Biochemist: This site on a bacterial aldehyde-activating protein mixes greasy side chains with acidic ones, so a binder must cover the first without stranding the charges of the second.

The target sequence is: METEAQKTRTGSCLCSGVQFEGRLKDNHVEACHCSMCRKWSAGPVIATPLDFDSVKFKSDSSLAWYKSSEWAERGFCSQCGSNLFYRLQDPEAKLLICMVGALDDDSDLHMERHICVDGKPDYYEFADDTPRLTSEELFAESS

The starting nanobody, numbered sequentially along its chain, is: DVQLQASGGGSVQAGGSLRLSCVASQNISGMPLIGWYRQVPGSQRERVALIVIGVIVYAGSVEGRFTISRDNAKNSIYLQMNNLKPEDSAVYYCRAAGPNSYWGQGTQVTVSS

Structure prediction before any mutation:
Amino acid sequence: METEAQKTRTGSCLCSGVQFEGRLKDNHVEACHCSMCRKWSAGPVIATPLDFDSVKFKSDSSLAWYKSSEWAERGFCSQCGSNLFYRLQDPEAKLLICMVGALDDDSDLHMERHICVDGKPDYYEFADDTPRLTSEELFAESS
Amino acid sequence: DVQLQASGGGSVQAGGSLRLSCVASQNISGMPLIGWYRQVPGSQRERVALIVIGVIVYAGSVEGRFTISRDNAKNSIYLQMNNLKPEDSAVYYCRAAGPNSYWGQGTQVTVSS
């Protein structure tokens, strides 16, 4: 398998009040079906981690953060409502997750897995055959 | 209700090691936040080492010296503390949190110079 340095990608909200660039950790995305993500986005979120230290904002004038739990914040554009990021509140965690629909070019990304499927309702399914993990299974893998 | 029982504290000379254990009464492997905090009298509890949605985070003062781990089969969380300093003296509390938050009763660590 070839390994390549991840390219710098650009992204923005609908109104361009938030504009950013950064590298992904890899070309894989995952779908989260937990109830909090579904309430936030009116559906599952599809997201991937950014390389935290590579992230630069060209504009963040309308970037807002909502503290959605004791440990996490959700980033969105306060002007147009675009849901953009998920981060851990503790900056030493260096975790910034991008909603991949905000990227200008996501054509080379592919689904790796579905997480928190214990929160998924029955009215939709994804056609891919990648692994499906409950939240318990996901957190049991932490290391 | 989940009950957490912390143990393994004690007195040690500076440079020594201790291993803390926290045993849960029920399965906690699905909880998004587990880990250890500490508190000295008169201060607020502070984060020491956490596993948050699979990400391990250490306080800067303990990084490289402390190691958090877990054994899901035993419903247990551990903190290996090496190269202990007098500043590490505190009551150490384990925590597991999701929709609800649960705390252990604490275990005293005392490091003498």

Structural biologist: All structures and binding outcomes here are computed, not measured. Mutations are always in the binder, and each candidate is compared with the reference, the best design so far.

Biochemist: Take G30F+V55M+A59H. Gly30 grazes the target's Glu136 and Phe139, Val55 rests on its Leu88, and Ala59 skims its Glu92. Is this worth ordering?

Structural biologist: Predicted binding drops, and no reliable pose emerges. All three side chains grow, so crowding is plausible.

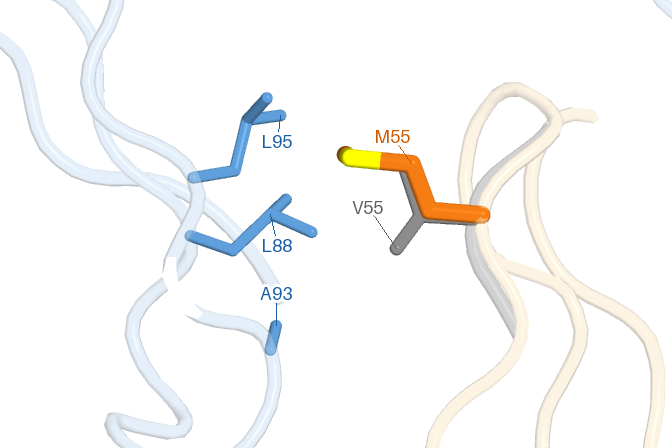
V55M overlaid on the reference pose near target Leu88, Ala93 and Leu95, with the old side chain gray, the new orange and target residues blue. Dashes in these pictures mark polar contacts in a single prediction; a bond that most other predictions lack is treated as absent in the text.

Biochemist: In G30S+R95G+A97G, Gly30 changes again, Arg95 starts out salt-bridged to target Glu70, and Ala97 brushes target Trp71. Harmful or helpful?

Structural biologist: Harmful, by prediction, with the placement uncertain. Glycine cannot keep that salt bridge, and two new glycines may loosen CDR3.

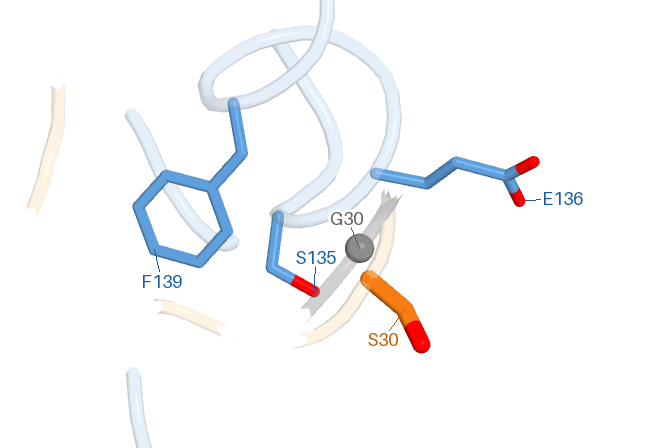
G30S overlaid on the reference pose near target Ser135, Glu136 and Phe139.

Biochemist: How would S29V+V52L+A97I fare? Ser29 hydrogen-bonds to target Glu136, Val52 lies against target Trp71 and Leu88, and Ala97 only nears that tryptophan.

Structural biologist: Likely far worse than the reference. No dependable complex is modelled; Leu52 may overfill its space, but the three effects are inseparable.

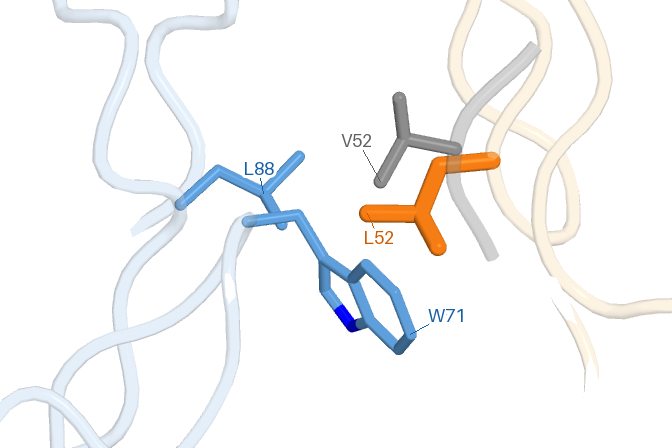
V52L overlaid on the reference pose beside target Trp71 and Leu88.

Biochemist: S29K+M31V+V57Q replaces the same serine, along with Met31, glancing off target Phe139, and Val57, set against target Glu92 and Ala93. Does it attach better?

Structural biologist: No, much less well in the prediction, and its position is unresolved. A long, polar glutamine may suit valine's spot poorly, though it isn't tested alone.

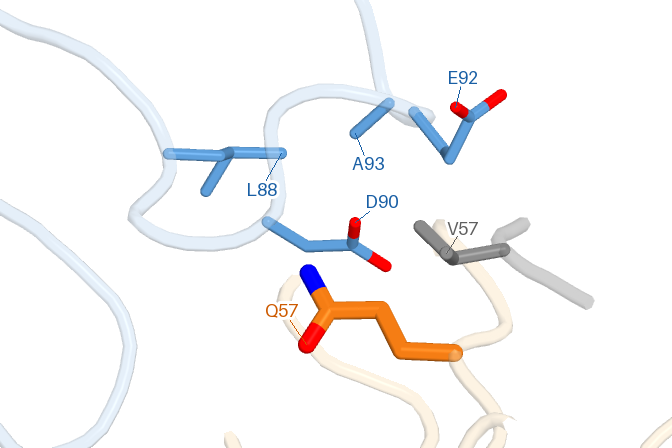
V57Q beside target Leu88, Asp90, Glu92 and Ala93.

Biochemist: Ile53 nestles among the target's Tyr86, Leu88 and Phe139. Is I53G weaker or stronger?

Structural biologist: Much weaker, most likely, with no trustworthy pose. This single mutation strips a side chain from a hydrophobic cluster, presumably leaving a cavity.

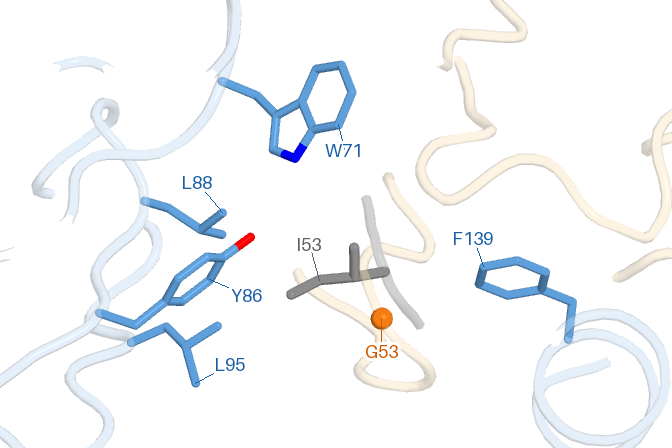
I53G among target Trp71, Tyr86, Leu88, Leu95 and Phe139.

Biochemist: Is L33Y+A59L+R95D an upgrade? Leu33 leans on target Trp71, Ala59 borders target Glu92, and Arg95 pairs with target Glu70.

Structural biologist: No, a large predicted downgrade, without a settled pose. Aspartate would put like charges face to face, and the two bulkier residues may add strain.

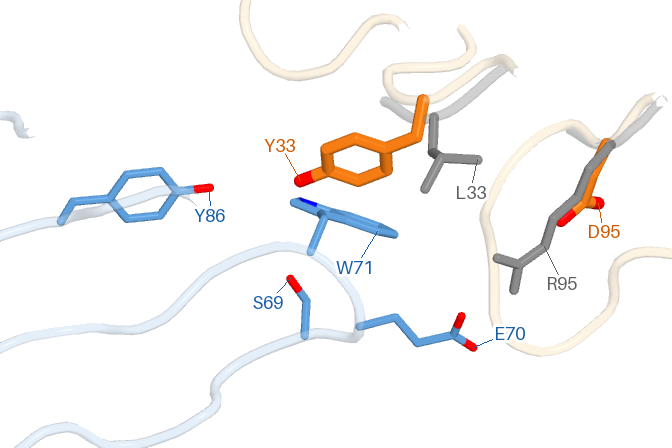
L33Y and R95D overlaid on the reference pose near target Glu70, Trp71 and Tyr86.

Biochemist: Should I order G54R+V55D+Y58G? Gly54 just reaches target Ser142, Val55 covers target Leu88, and Tyr58 brushes target Glu92.

Structural biologist: Computed binding falls steeply, and the arrangement is unclear. A charge against leucine is probably costly, and losing the tyrosine could unsettle CDR2.

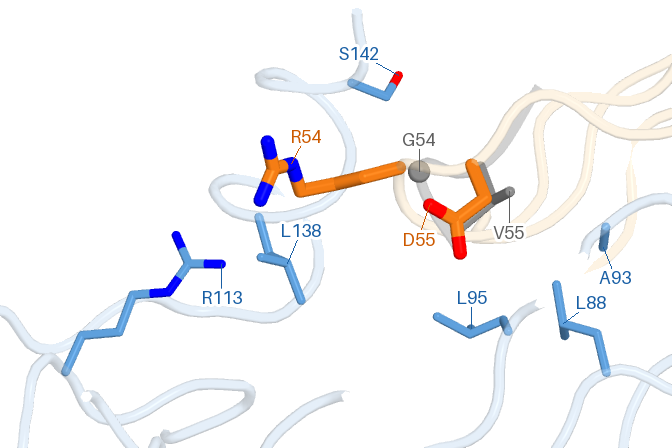
V55D and G54R overlaid on the reference pose near target Leu88, Arg113, Leu138 and Ser142.

Biochemist: G30I alone changes the glycine at the edge of target Glu136 and Phe139. Does it harm or help?

Structural biologist: It is predicted to harm greatly, leaving no credible pose. With the phenylalanine and serine candidates also losing, this loop may need glycine's small size or backbone freedom.

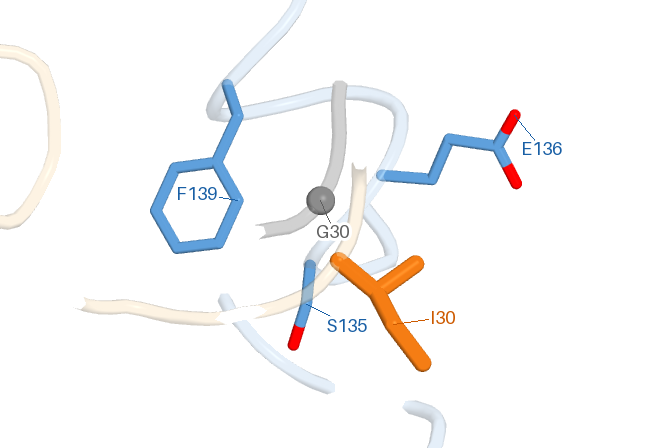
G30I beside target Ser135, Glu136 and Phe139.

Biochemist: Suppose the binder carries L50K+I56L+A97L. Leu50 and Ile56 have no lasting target contact, and Ala97 grazes target Trp71. How does it fare?

Structural biologist: Likely better, so it becomes the reference. Lys50 forms a salt bridge with target Asp90, and Leu97 settles against target Glu70 and Trp71, while the binder's Leu33 leaves that tryptophan. Leu56 makes no steady contact. Charge pairing and fuller coverage could both contribute.

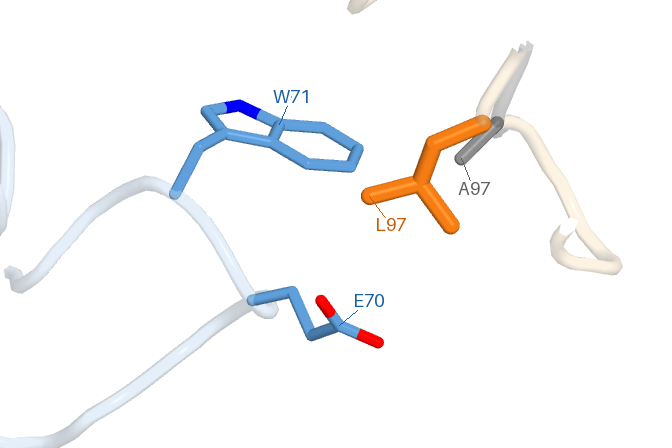
A97L beside target Glu70 and Trp71.

Biochemist: In this reference, Gly54 has no consistent partner. Does G54N attach better?

Structural biologist: Yes, by prediction, and it is carried forward. Asn54 hydrogen-bonds to target Glu141, while the binder's Ile53 trades target Leu88 for Leu138. The amide probably helps anchor CDR2 to the target's C-terminal helix.

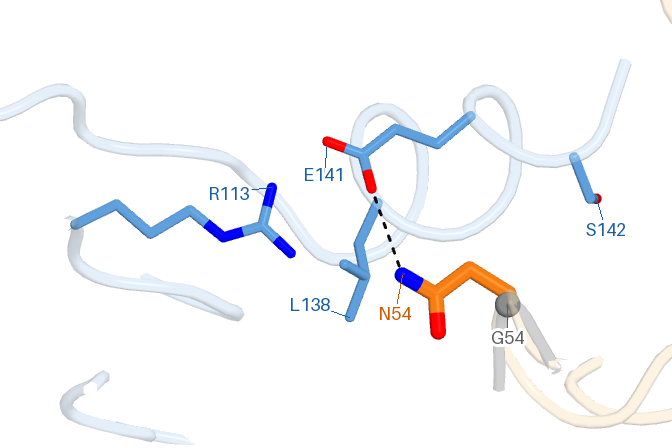
G54N near target Arg113, Leu138, Glu141 and Ser142.

Biochemist: K50L+R95E replaces the residues salt-bridged to target Asp90 and Glu70, respectively. Weaker or stronger?

Structural biologist: Far weaker, most likely, and it cannot be placed reliably. Both bridges become impossible, and Glu95 would probably repel target Glu70.

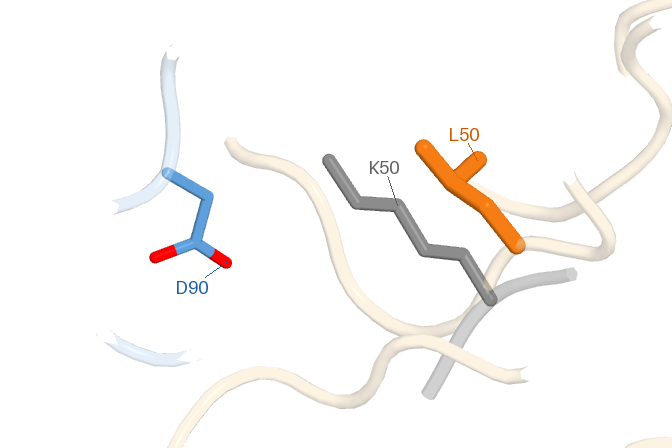
K50L beside target Asp90.

Biochemist: For V55T+Y58F+P99E, Val55 sits on target Leu88, Tyr58 skims target Glu92, and Pro99 has no regular contact. An upgrade?

Structural biologist: Yes, a predicted upgrade, and the new reference. Thr55, shaped much like valine, still meets Leu88, Phe58 still skims Glu92, and Glu99 finds no partner. The contacts don't explain the gain.

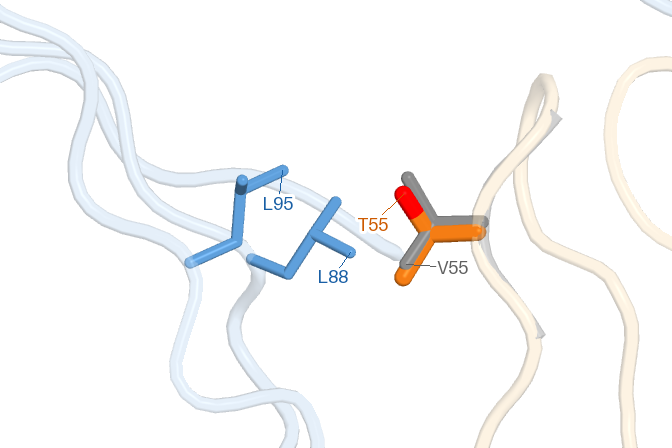
V55T beside target Leu88 and Leu95.

Biochemist: What about ordering S29N+I34V? Ser29 touches and hydrogen-bonds to target Glu136; Ile34 makes no steady contact.

Structural biologist: Predicted binding improves, so both mutations stay. Asn29 lies against Glu136 without the hydrogen bond, and Val34 remains out of contact. The binder's Asn54 gains contact with target Leu138, and its Arg70 with target Phe139 and Ala140, suggesting a snugger fit along that helix.

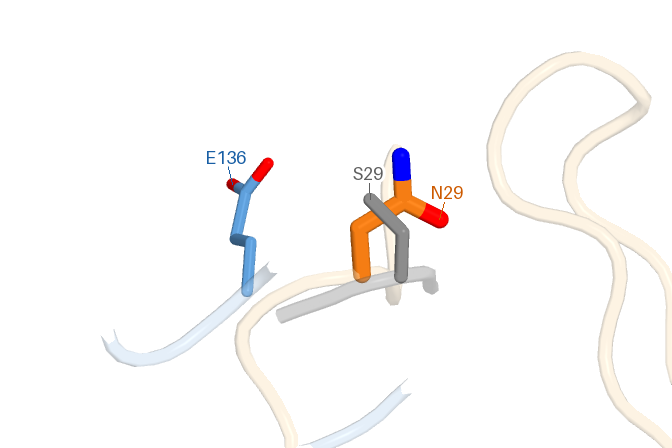
S29N beside target Glu136.

Biochemist: N54S+V57K alters Asn54, which engages target Leu138 and Glu141, and Val57, against target Glu92 and Ala93. Harmful or helpful?

Structural biologist: Very harmful in the model, with no convincing pose. Serine may fall short of Glu141, and lysine may fit valine's place badly despite the nearby acid.

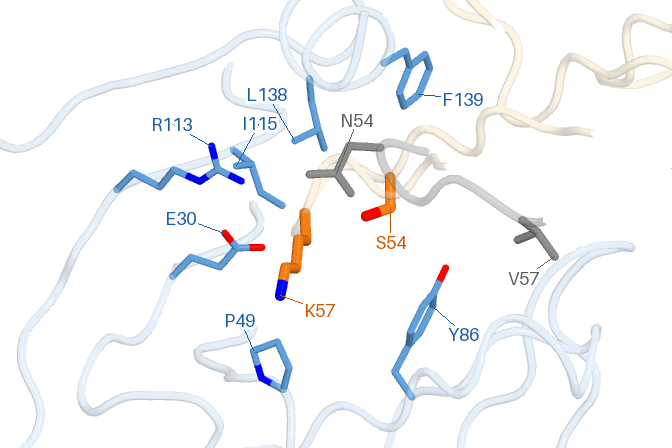
V57K and N54S overlaid on the reference pose, with target Tyr86, Arg113, Leu138 and Phe139.

Biochemist: And with P32K+I53V+F58P? Pro32 contacts target Trp71 and Phe139, Ile53 meets target Leu138 and Phe139, and Phe58 brushes target Glu92.

Structural biologist: Likely far worse than the reference, and the geometry is undetermined. Lysine brings charge between aromatic rings, valine offers less hydrophobic surface, and proline could distort the backbone; any might be responsible.

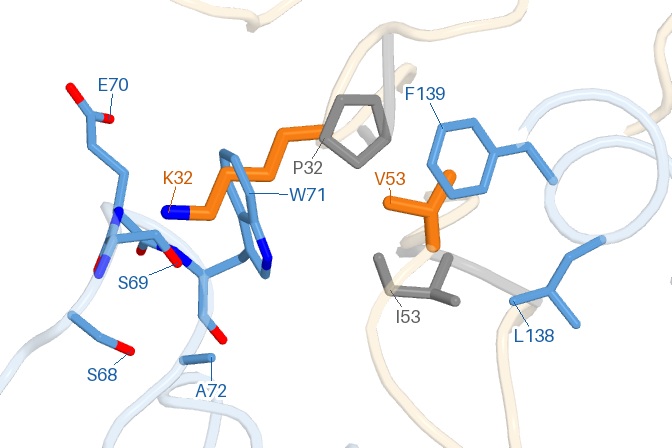
I53V and P32K overlaid on the reference pose near target Trp71, Leu138 and Phe139.

Biochemist: In N29S+N54G+E99T, Asn29 starts against target Glu136, Asn54 holds target Leu138 and Glu141, and Glu99 is unpartnered. Does it attach better?

Structural biologist: No, it is expected to attach much less well. Ser29 regains its hydrogen bond to Glu136, Gly54 makes backbone hydrogen bonds with target Ser143, and Thr99 has no steady contact. But Asn54's contacts vanish, as do those of binder Leu56 with target Ser142 and binder Arg70 with Ser143. The new bonds apparently cannot compensate.

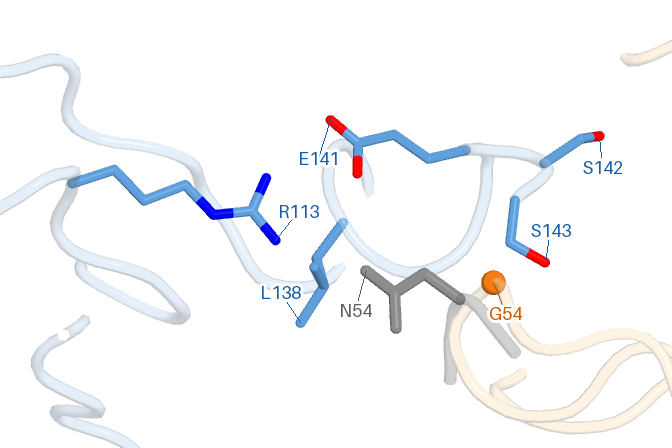
N54G near target Leu138, Glu141, Ser142 and Ser143.

Biochemist: Which design comes out best?

Structural biologist: The one reached with S29N+I34V, which also keeps L50K+I56L+A97L, G54N and V55T+Y58F+P99E. Its interface is confidently modelled, and its predicted binding is far better than the start's.

Its sequence is: DVQLQASGGGSVQAGGSLRLSCVASQNINGMPLVGWYRQVPGSQRERVAKIVINTLVFAGSVEGRFTISRDNAKNSIYLQMNNLKPEDSAVYYCRALGENSYWGQGTQVTVSS

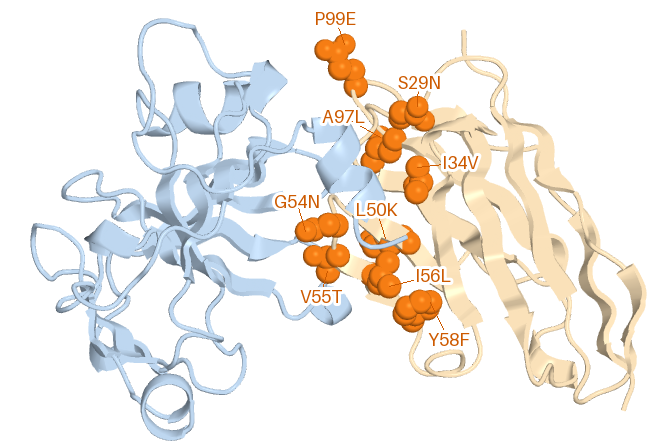
The final complex, with the target pale blue, the binder pale orange and side chains differing from the start as orange spheres.

Biochemist: So what does this target want?

Structural biologist: The predictions favor a hydrophobic center with positive charges around it. The binder's Pro32, Val52, Ile53 and Leu97 together cover the target's Trp71, Leu88, Leu138 and Phe139, with compact Thr55 and Val57 alongside. Binder Arg47 pairs with target Asp90 and Glu92, Lys50 with Asp90, and Arg95 with Glu70. Along the target's C-terminal end, binder Asn54 supplies an amide for Glu141, supported by Asn29, Leu56 and Arg70.

They disfavor shrinking Ile53, replacing Gly30, placing acids at binder positions 55 or 95, and putting long polar side chains at 57. Only G54N, I53G and G30I are isolated, so the remaining preferences are inferred from modelled contacts and combined mutations.